Engineer: The target is a bacterial DUF2188 domain-containing protein, and the site mixes acidic and basic side chains across helix, strand and loop. How does an antibody Fv complement both charges at once?

Target: MSLDKYHLSKKGENWQLKKEGNQRATETFEGTKSDAIKESSAHLKKGEGASLRIHKTDGKIQEERTYPRSKDPKSSKG

Starting Fv: VH: EVQLQQSGAELVRPGALVKLSCKASGFTSTYYYFHWVKQRPEQGLELIGWIRTDDGETIYDPKFQDKASITADTSSNTAYLQLSSLTSEDTAVYYCARARRRGLAYWGQGTTLTVSS VL: DIKMTQSPSSMSASLGESVTITCKASRDVFDLLSWYQQKPWKSPKTLIYYAKSLADGVPSRFSGSGSGQDYSLTISSLESDDTATYYCLQGFDDPWTFGSGTKLELK

In silico complex, binder last:
């Protein structure tokens, strides 16, 4: 089983967290890239493990992060 | 200047339905979340839920799932809170708010709802 | 739901003193915690976001601290204008939840 893959990229004046293959954004961020990275990281720490590709404004990938499965039973059980 | 302008006070009877509005202006972002918050007289703040304007997705606190319906009209930058089957426990001030940095950065002036038997 | 336990529920303090209000979350909220001030018959006002960052226009005598599950708001050099109710809010997981509030009254 591969990790769920997410992308954080700029859309208009906002940043958008989107799961690869989904049409809809998981979350849209009003604010700086730094804010969006912090909040995307927190969101992905809730789940069953994920990778995040963080894009530059020009669309090129800047970096990739990996988040392990959450150990918090309440977070894991939803 | 950014602003959230809410509709006027409401006085309604038990069992009725009411729809409160919150109009956003002065914001430059095209994607945002409207949050609704309830505050009963001399009590704390309770988050009801939110709507995301890009696709209309909503999330509710479970205690409001059968009471509240949140909608939005993106052409007018207006969010709505509909409350059904009103009882005296719904008497409160209702705030709309817009989130930033995973907090409620901008607040409307509040709408007082009074449910009177 | 993430439970936010805020304490104390009320307090009195004198001008010039320092007070600390606490919020404990039922699980880690990863610093996605904000603090609000609400004066009677007014909308809440944001004081602190991301646990420690001061919102625009808020005096530096307000400060936030903490991490993980345990967070605090400290108000130093209390002024009469600080009479208000203070709330924390976790913005980590839906539904976002407020603390129960702390009423601060200056003598």
């Amino acid at each position: 089983m591969s990790l769920d893959k997410y992308h954080l990229s700029k859309k208009g004046e906002n940043w958008q967290l989107k799961k690869e293959g989904n049409q809809r954004a998981t979350e849209t961020f009003e604010g700086t890239k730094s804010d969006a990275i912090k909040e995307s990281s927190a969101h992905l720490k809730k789940g069953e493990g994920a990778s995040l590709r963080i894009h530059k404004t020009d669309g090129k990938i800047q970096e990739e992060r990996t988040y392990p499965r959450s150990k918090d039973p309440k977070s894991s059980k939803g | 200047e950014v602003q959230l302008q809410q509709s006027g006070a409401e006085l309604v009877r038990p069992g009725a339905l009411v729809k409160l509005s919150c109009k956003a202006s002065g914001f430059t972002s095209t994607y945002y979340y409207f949050h609704w918050v309830k505050q009963r007289p001399e009590q704390g703040l309770e988050l009801i839920g939110w709507i995301r304007t890009d696709d209309g997705e909503t999330i509710y606190d479970p205690k409001f799932q059968d009471k509240a319906s949140i909608t939005a009209d993106t052409s007018s930058n207006t969010a709505y809170l509909q409350l059904s089957s009103l009882t005296s426990e719904d008497t409160a001030v209702y705030y709309c708010a817009r989130a930033r940095r995973r907090g409620l950065a901008y607040w409307g002036q509040g709408t007082t709802l009074t449910v009177s038997s | 739901d993430i439970k936010m336990t805020q304490s104390p529920s009320s307090m009195s303090a004198s001008l010039g003193e320092s007070v600390t209000i606490t919020c404990k979350a039922s699980r880690d909220v990863f610093d996605l915690l904000s603090w609000y001030q609400q004066k009677p018959w007014k909308s809440p006002k944001t004081l602190i976001y991301y646990a420690k960052s001061l919102a625009d226009g808020v005096p530096s005598r307000f400060s936030g601290s903490g991490s993980g599950q345990d967070y605090s708001l400290t108000i130093s050099s209390l002024e009469s204008d600080d009479t208000a109710t203070y709330y924390c809010l976790q913005g980590f997981d839906d539904p976002w939840t407020f603390g129960s509030g702390t009423k601060l009254e200056l003598k």

Analyst: Nothing here is measured; structures and outcomes alike are computed predictions. Numbering is sequential along each chain. Binder residues are called heavy or light, and each variant builds on the running best.

Engineer: Take tyrosine in place of heavy Arg101 and tryptophan in place of light Asp93. The originals form salt bridges with target Asp35 and Lys46, respectively.

Analyst: Predicted affinity is far lower, and no reliable pose emerges. Losing two charge pairs may explain it, though their shares are unknown.

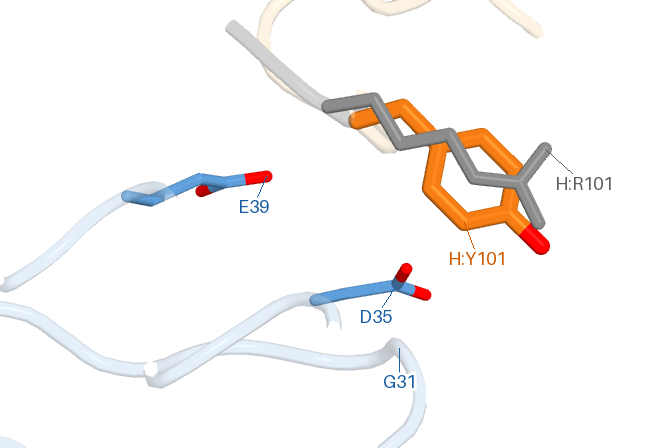
Tyrosine in place of heavy Arg101 near target Asp35 and Glu39, with the old side chain gray, the new orange and target residues blue. Dashes in these pictures mark polar contacts in a single prediction; the discussion ignores those that don't recur across predictions.

Engineer: What about serine in place of heavy Arg98, which pairs with target Glu30, and isoleucine in place of light Phe30, which rests against target Lys45?

Analyst: The calculation disfavors the pair. The binding mode is uncertain, so the missing salt bridge is only a suspect.

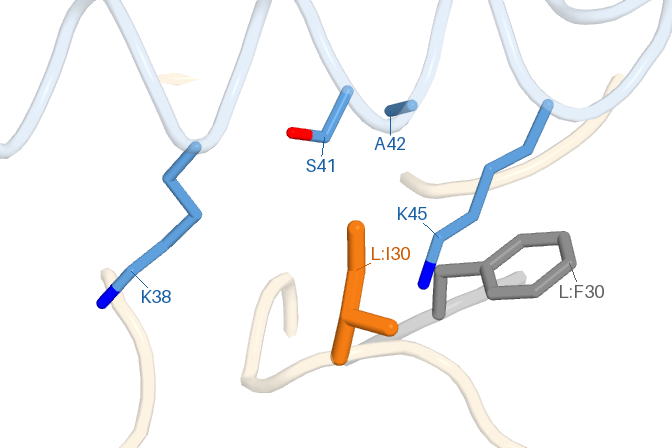
Isoleucine in place of light Phe30, near target Ala42 and Lys45.

Engineer: And serine in place of heavy Tyr31, whose backbone hydrogen-bonds to target Asn14?

Analyst: Predicted affinity is higher, making this the running best. Serine keeps that bond and adds one to target Thr28. Its short hydroxyl side chain probably suits this strand better than a long ring.

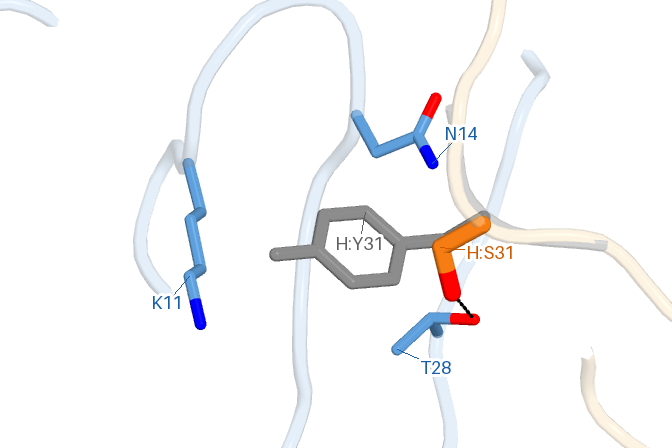
Serine in place of heavy Tyr31, near target Asn14 and Thr28.

Engineer: Consider arginine in place of heavy Ser29 and leucine in place of heavy Arg98. The serine bonds to target Asn14 and touches target Glu30, the arginine's partner.

Analyst: This is strongly disfavored by the calculation, with no dependable pose. An arginine elsewhere apparently cannot substitute for heavy Arg98, although it may do harm of its own.

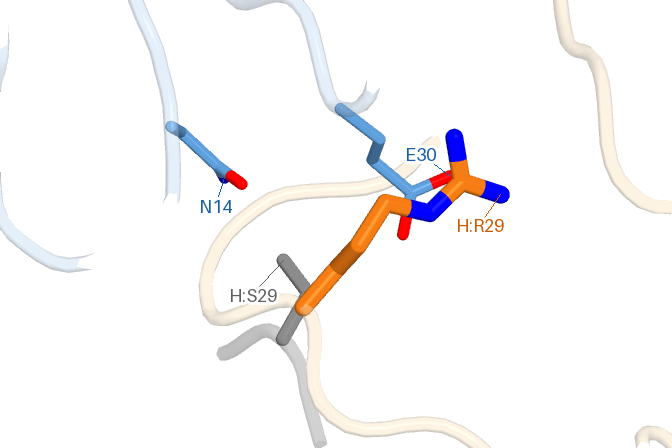
Arginine in place of heavy Ser29, overlaid on the earlier pose near target Asn14 and Glu30.

Engineer: How about aspartate in place of light Phe30, beside target Lys45, and serine in place of light Asp94, which has no lasting contact?

Analyst: The pair is computed to be favorable, and both swaps join the running best. Light Asp30 forms a salt bridge with target Lys45, while light Ser94 finds no steady partner. Light Tyr50 and Phe92 gain hydrogen bonds to target Asp35 and Lys46, respectively, and light Leu32 leaves target Ala42. Charge pairing plausibly helps, but neither swap is isolated.

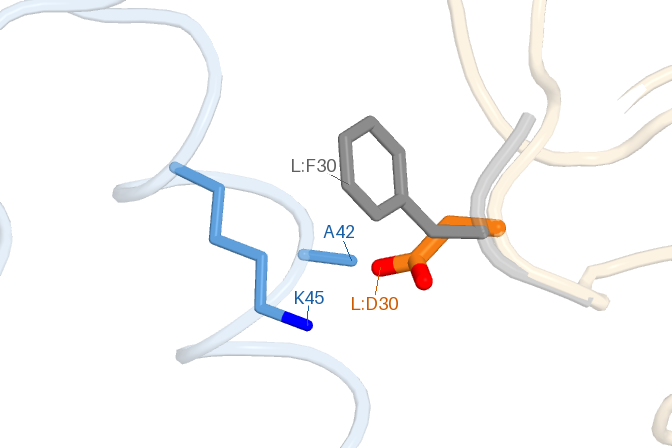
Aspartate in place of light Phe30, near target Ala42 and Lys45.

Engineer: What comes of aspartate in place of heavy Tyr33, which hydrogen-bonds to the backbone of target Thr28?

Analyst: Predicted affinity is much lower. The aspartate makes no lasting contact, the pose shifts, and heavy Ser29 and Ser31 lose their hydrogen bonds. Tyrosine's reach probably holds this loop against the strand.

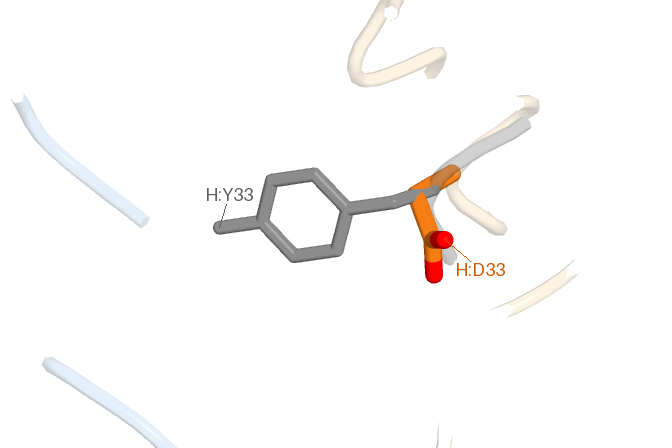
Aspartate in place of heavy Tyr33, with the old binder overlaid on the new pose and no target residue close enough to draw.

Engineer: Take asparagine in place of both heavy Arg52 and light Tyr50. The arginine bonds to target Ala25's backbone, close to target Arg24. The tyrosine lies against target Asp35, Lys38 and Glu39, hydrogen-bonding to both acids.

Analyst: The variant is computed to be very unfavorable and has no trustworthy pose. Asparagine may be too short at either position.

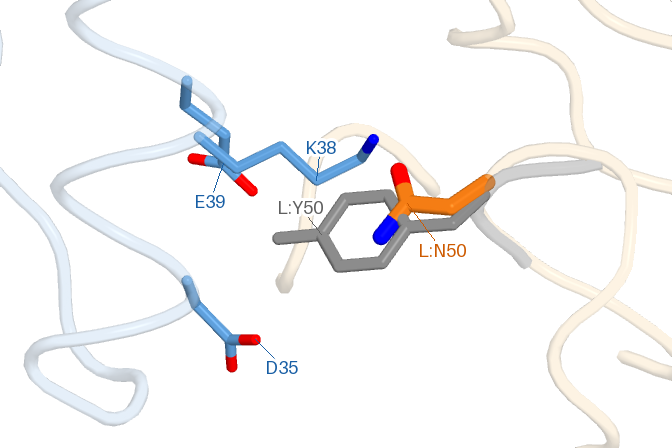
Asparagine in place of light Tyr50, overlaid on the earlier pose near target Asp35, Lys38 and Glu39.

Engineer: And glycine in place of heavy Arg102? It forms a salt bridge with target Glu27, and both touches and hydrogen-bonds to target Glu39.

Analyst: This swap alone leaves predicted affinity far lower and the pose unresolved. Glycine removes the charge and bulk spanning strand and helix, and may loosen the loop.

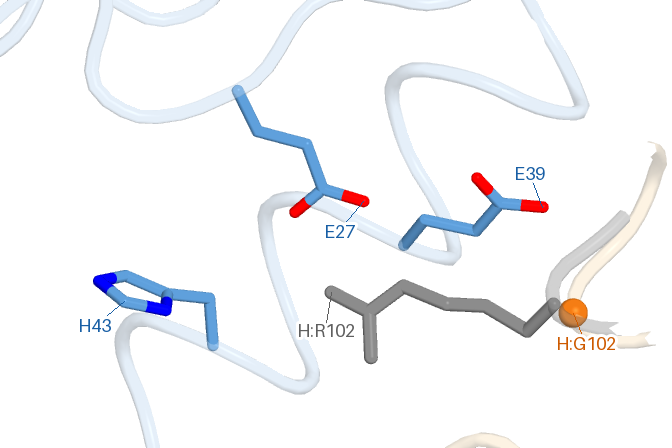
Glycine in place of heavy Arg102, overlaid on the earlier pose near target Glu27, Glu39 and His43.

Engineer: What about lysine in place of heavy Glu57, which leans on target Arg24?

Analyst: It is disfavored by the calculation. The lysine holds no steady contact, and light Tyr50 loses its bond to target Asp35. Repulsion from target Arg24 is a likely cause.

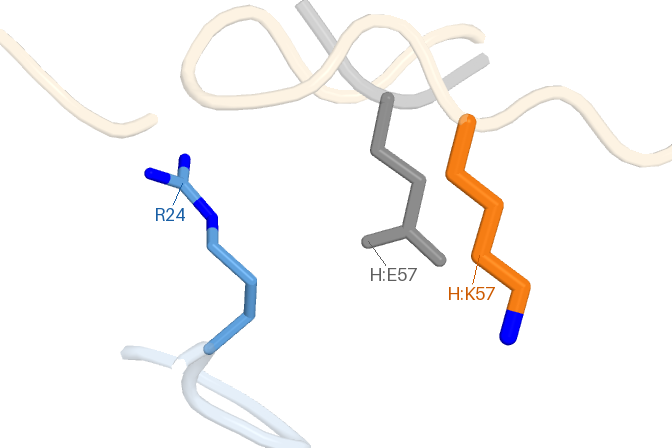
Lysine in place of heavy Glu57, near target Arg24.

Engineer: Consider lysine in place of heavy Ala99, which grazes target Glu30, and glutamine in place of light Asp93, which pairs with target Lys46.

Analyst: Predicted affinity is higher, so both enter the running best. Heavy Lys99 forms a salt bridge with target Glu27, and light Gln93 trades its charge pair for a hydrogen bond to target Ser76. Heavy Ser29 gains a bond to target Glu30, and heavy Arg52 settles against target Ala25 and Thr28. Added positive charge likely suits the acidic patch, though the credit cannot be divided.

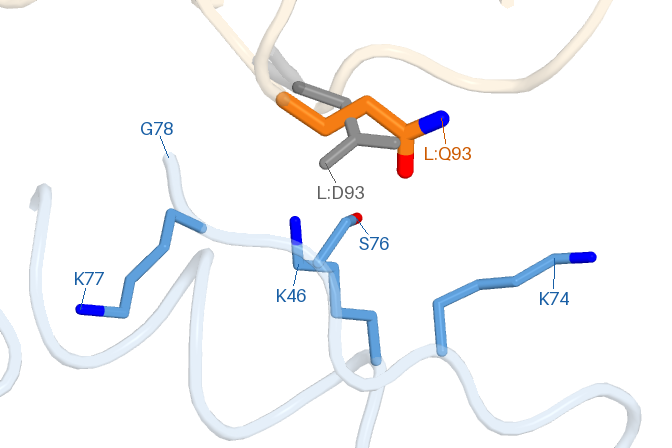
Glutamine in place of light Asp93, near target Lys46 and Ser76.

Engineer: How about asparagine in place of heavy Thr28 and alanine in place of heavy Ser31? The threonine brushes target Glu13; the serine bonds to target Asn14 and Thr28.

Analyst: Together they are computed to be unfavorable. The asparagine has no stable partner, and the alanine only skims the target. Losing the hydroxyl may matter, but the other swap could contribute.

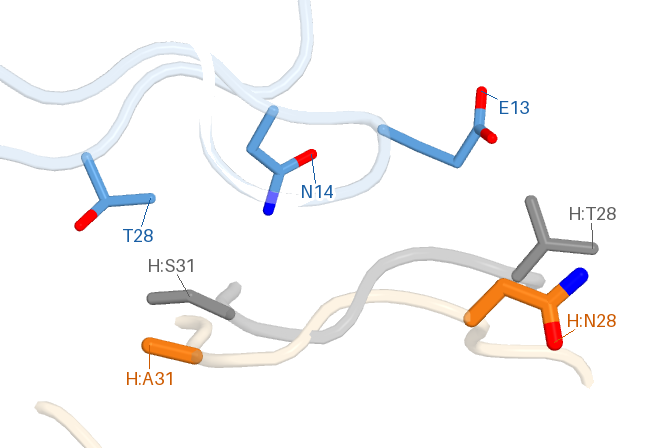
Asparagine in place of heavy Thr28 and alanine in place of heavy Ser31, near target Glu13, Asn14 and Thr28.

Engineer: And tyrosine in place of heavy Ser31, with lysine in place of heavy Arg52? Both originals touch target Thr28, and the arginine also rests on and bonds to target Ala25.

Analyst: Predicted affinity is lower. Tyrosine loses the serine's hydrogen bonds and merely grazes target Glu30. Lysine keeps the bond to target Ala25's backbone but loses the packing. That fits the earlier preference for serine, without isolating the lysine's effect.

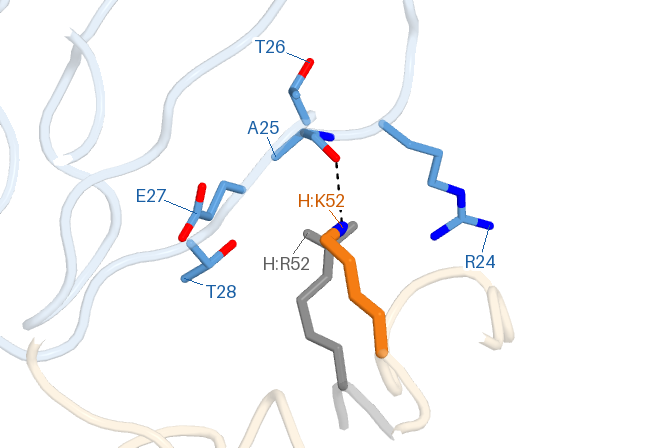
Lysine in place of heavy Arg52, near target Arg24, Ala25 and Thr28.

Engineer: Take histidine in place of heavy Ser29, bonded to target Glu30, and lysine in place of heavy Arg102, which contacts target Glu27, Glu39 and Gly78.

Analyst: The calculation strongly disfavors them. Histidine only brushes target Asn14. Lysine keeps the salt bridge but loses target Gly78 and the bond to target Glu39's backbone. Heavy Ser31 and Arg52 also leave target Thr28. Charge alone may not replace arginine's broad hydrogen-bonding group, or histidine may unsettle the neighboring contacts.

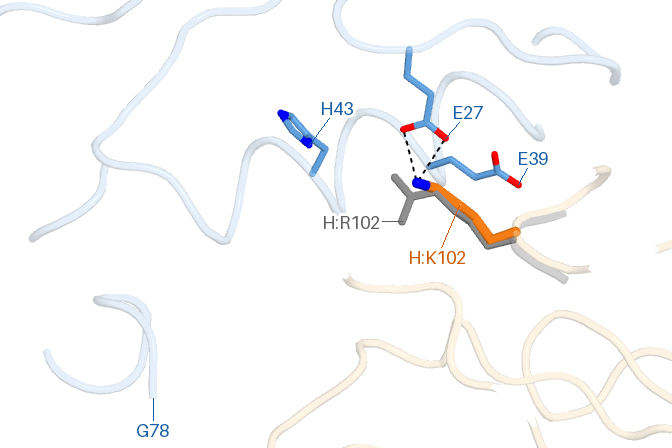
Lysine in place of heavy Arg102, near target Glu27, Glu39 and Gly78.

Engineer: What about histidine in place of heavy Arg101, paired with target Asp35, and serine in place of light Tyr50, which covers target Asp35, Lys38 and Glu39?

Analyst: Predicted affinity is much lower, without a credible pose. Mostly neutral histidine and small serine probably leave the helix poorly gripped.

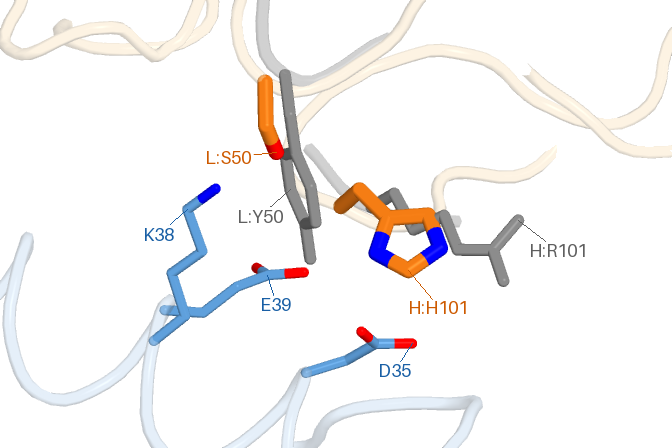
Serine in place of light Tyr50 and histidine in place of heavy Arg101, near target Asp35, Lys38 and Glu39.

Engineer: And tyrosine in place of light Asp30, which touches target Ala42 and pairs with target Lys45?

Analyst: That is computed to be unfavorable. The ring rests on target Lys45 without a salt bridge, and light Gln93 loses its bond to target Ser76, though new contacts with target Lys77 appear. This single swap suggests that an acid suits the position better than a ring.

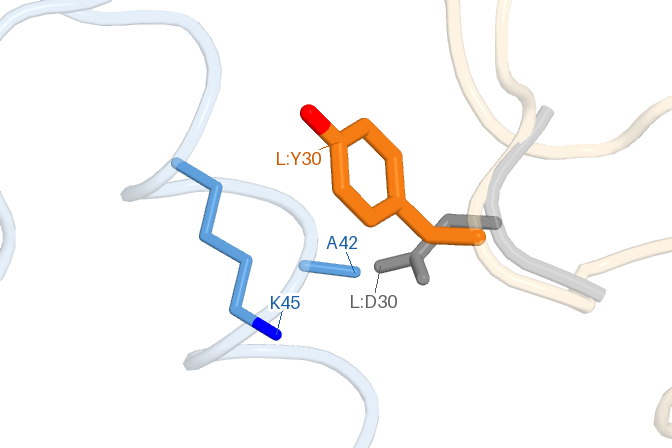
Tyrosine in place of light Asp30, near target Ala42 and Lys45.

Engineer: Which design is best overall?

Analyst: The one carrying heavy Ser31 and Lys99 with light Asp30, Gln93 and Ser94. Its predicted affinity is far higher than the start's, and its modelled interface is confident.

Final Fv: VH: EVQLQQSGAELVRPGALVKLSCKASGFTSTSYYFHWVKQRPEQGLELIGWIRTDDGETIYDPKFQDKASITADTSSNTAYLQLSSLTSEDTAVYYCARKRRRGLAYWGQGTTLTVSS VL: DIKMTQSPSSMSASLGESVTITCKASRDVDDLLSWYQQKPWKSPKTLIYYAKSLADGVPSRFSGSGSGQDYSLTISSLESDDTATYYCLQGFQSPWTFGSGTKLELK

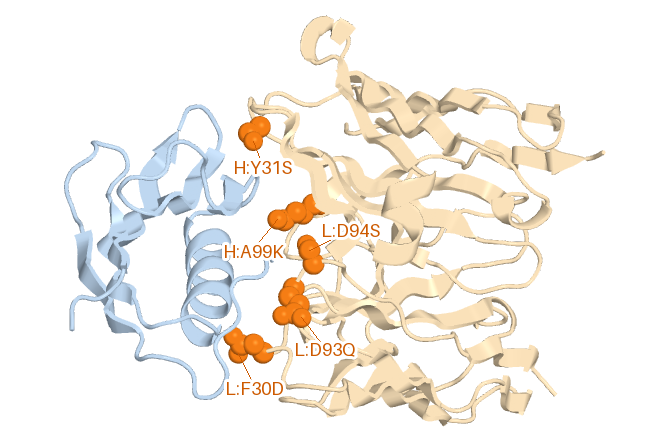
The final complex, with the target pale blue, the binder pale orange and side chains differing from the start as orange spheres.

Engineer: So what does this target want?

Analyst: The predictions favor locally matched charges. Heavy Arg98, Lys99, Arg101 and Arg102 meet target Glu30, Glu27 and Asp35, while light Asp30 faces target Lys45 and heavy Asp55 and Glu57 flank target Arg24. They also favor small heavy Ser31 and long heavy Tyr33 as hydrogen-bond partners for the strand, and light Tyr50 across the helix.

Single swaps support heavy Ser31, Tyr33, Glu57 and Arg102 and light Asp30; the rest depends on paired swaps or modelled contacts. The calculations argue against stripping the arginines, shortening those tyrosines, setting lysine at heavy 57, or putting rings at heavy 31 and light 30.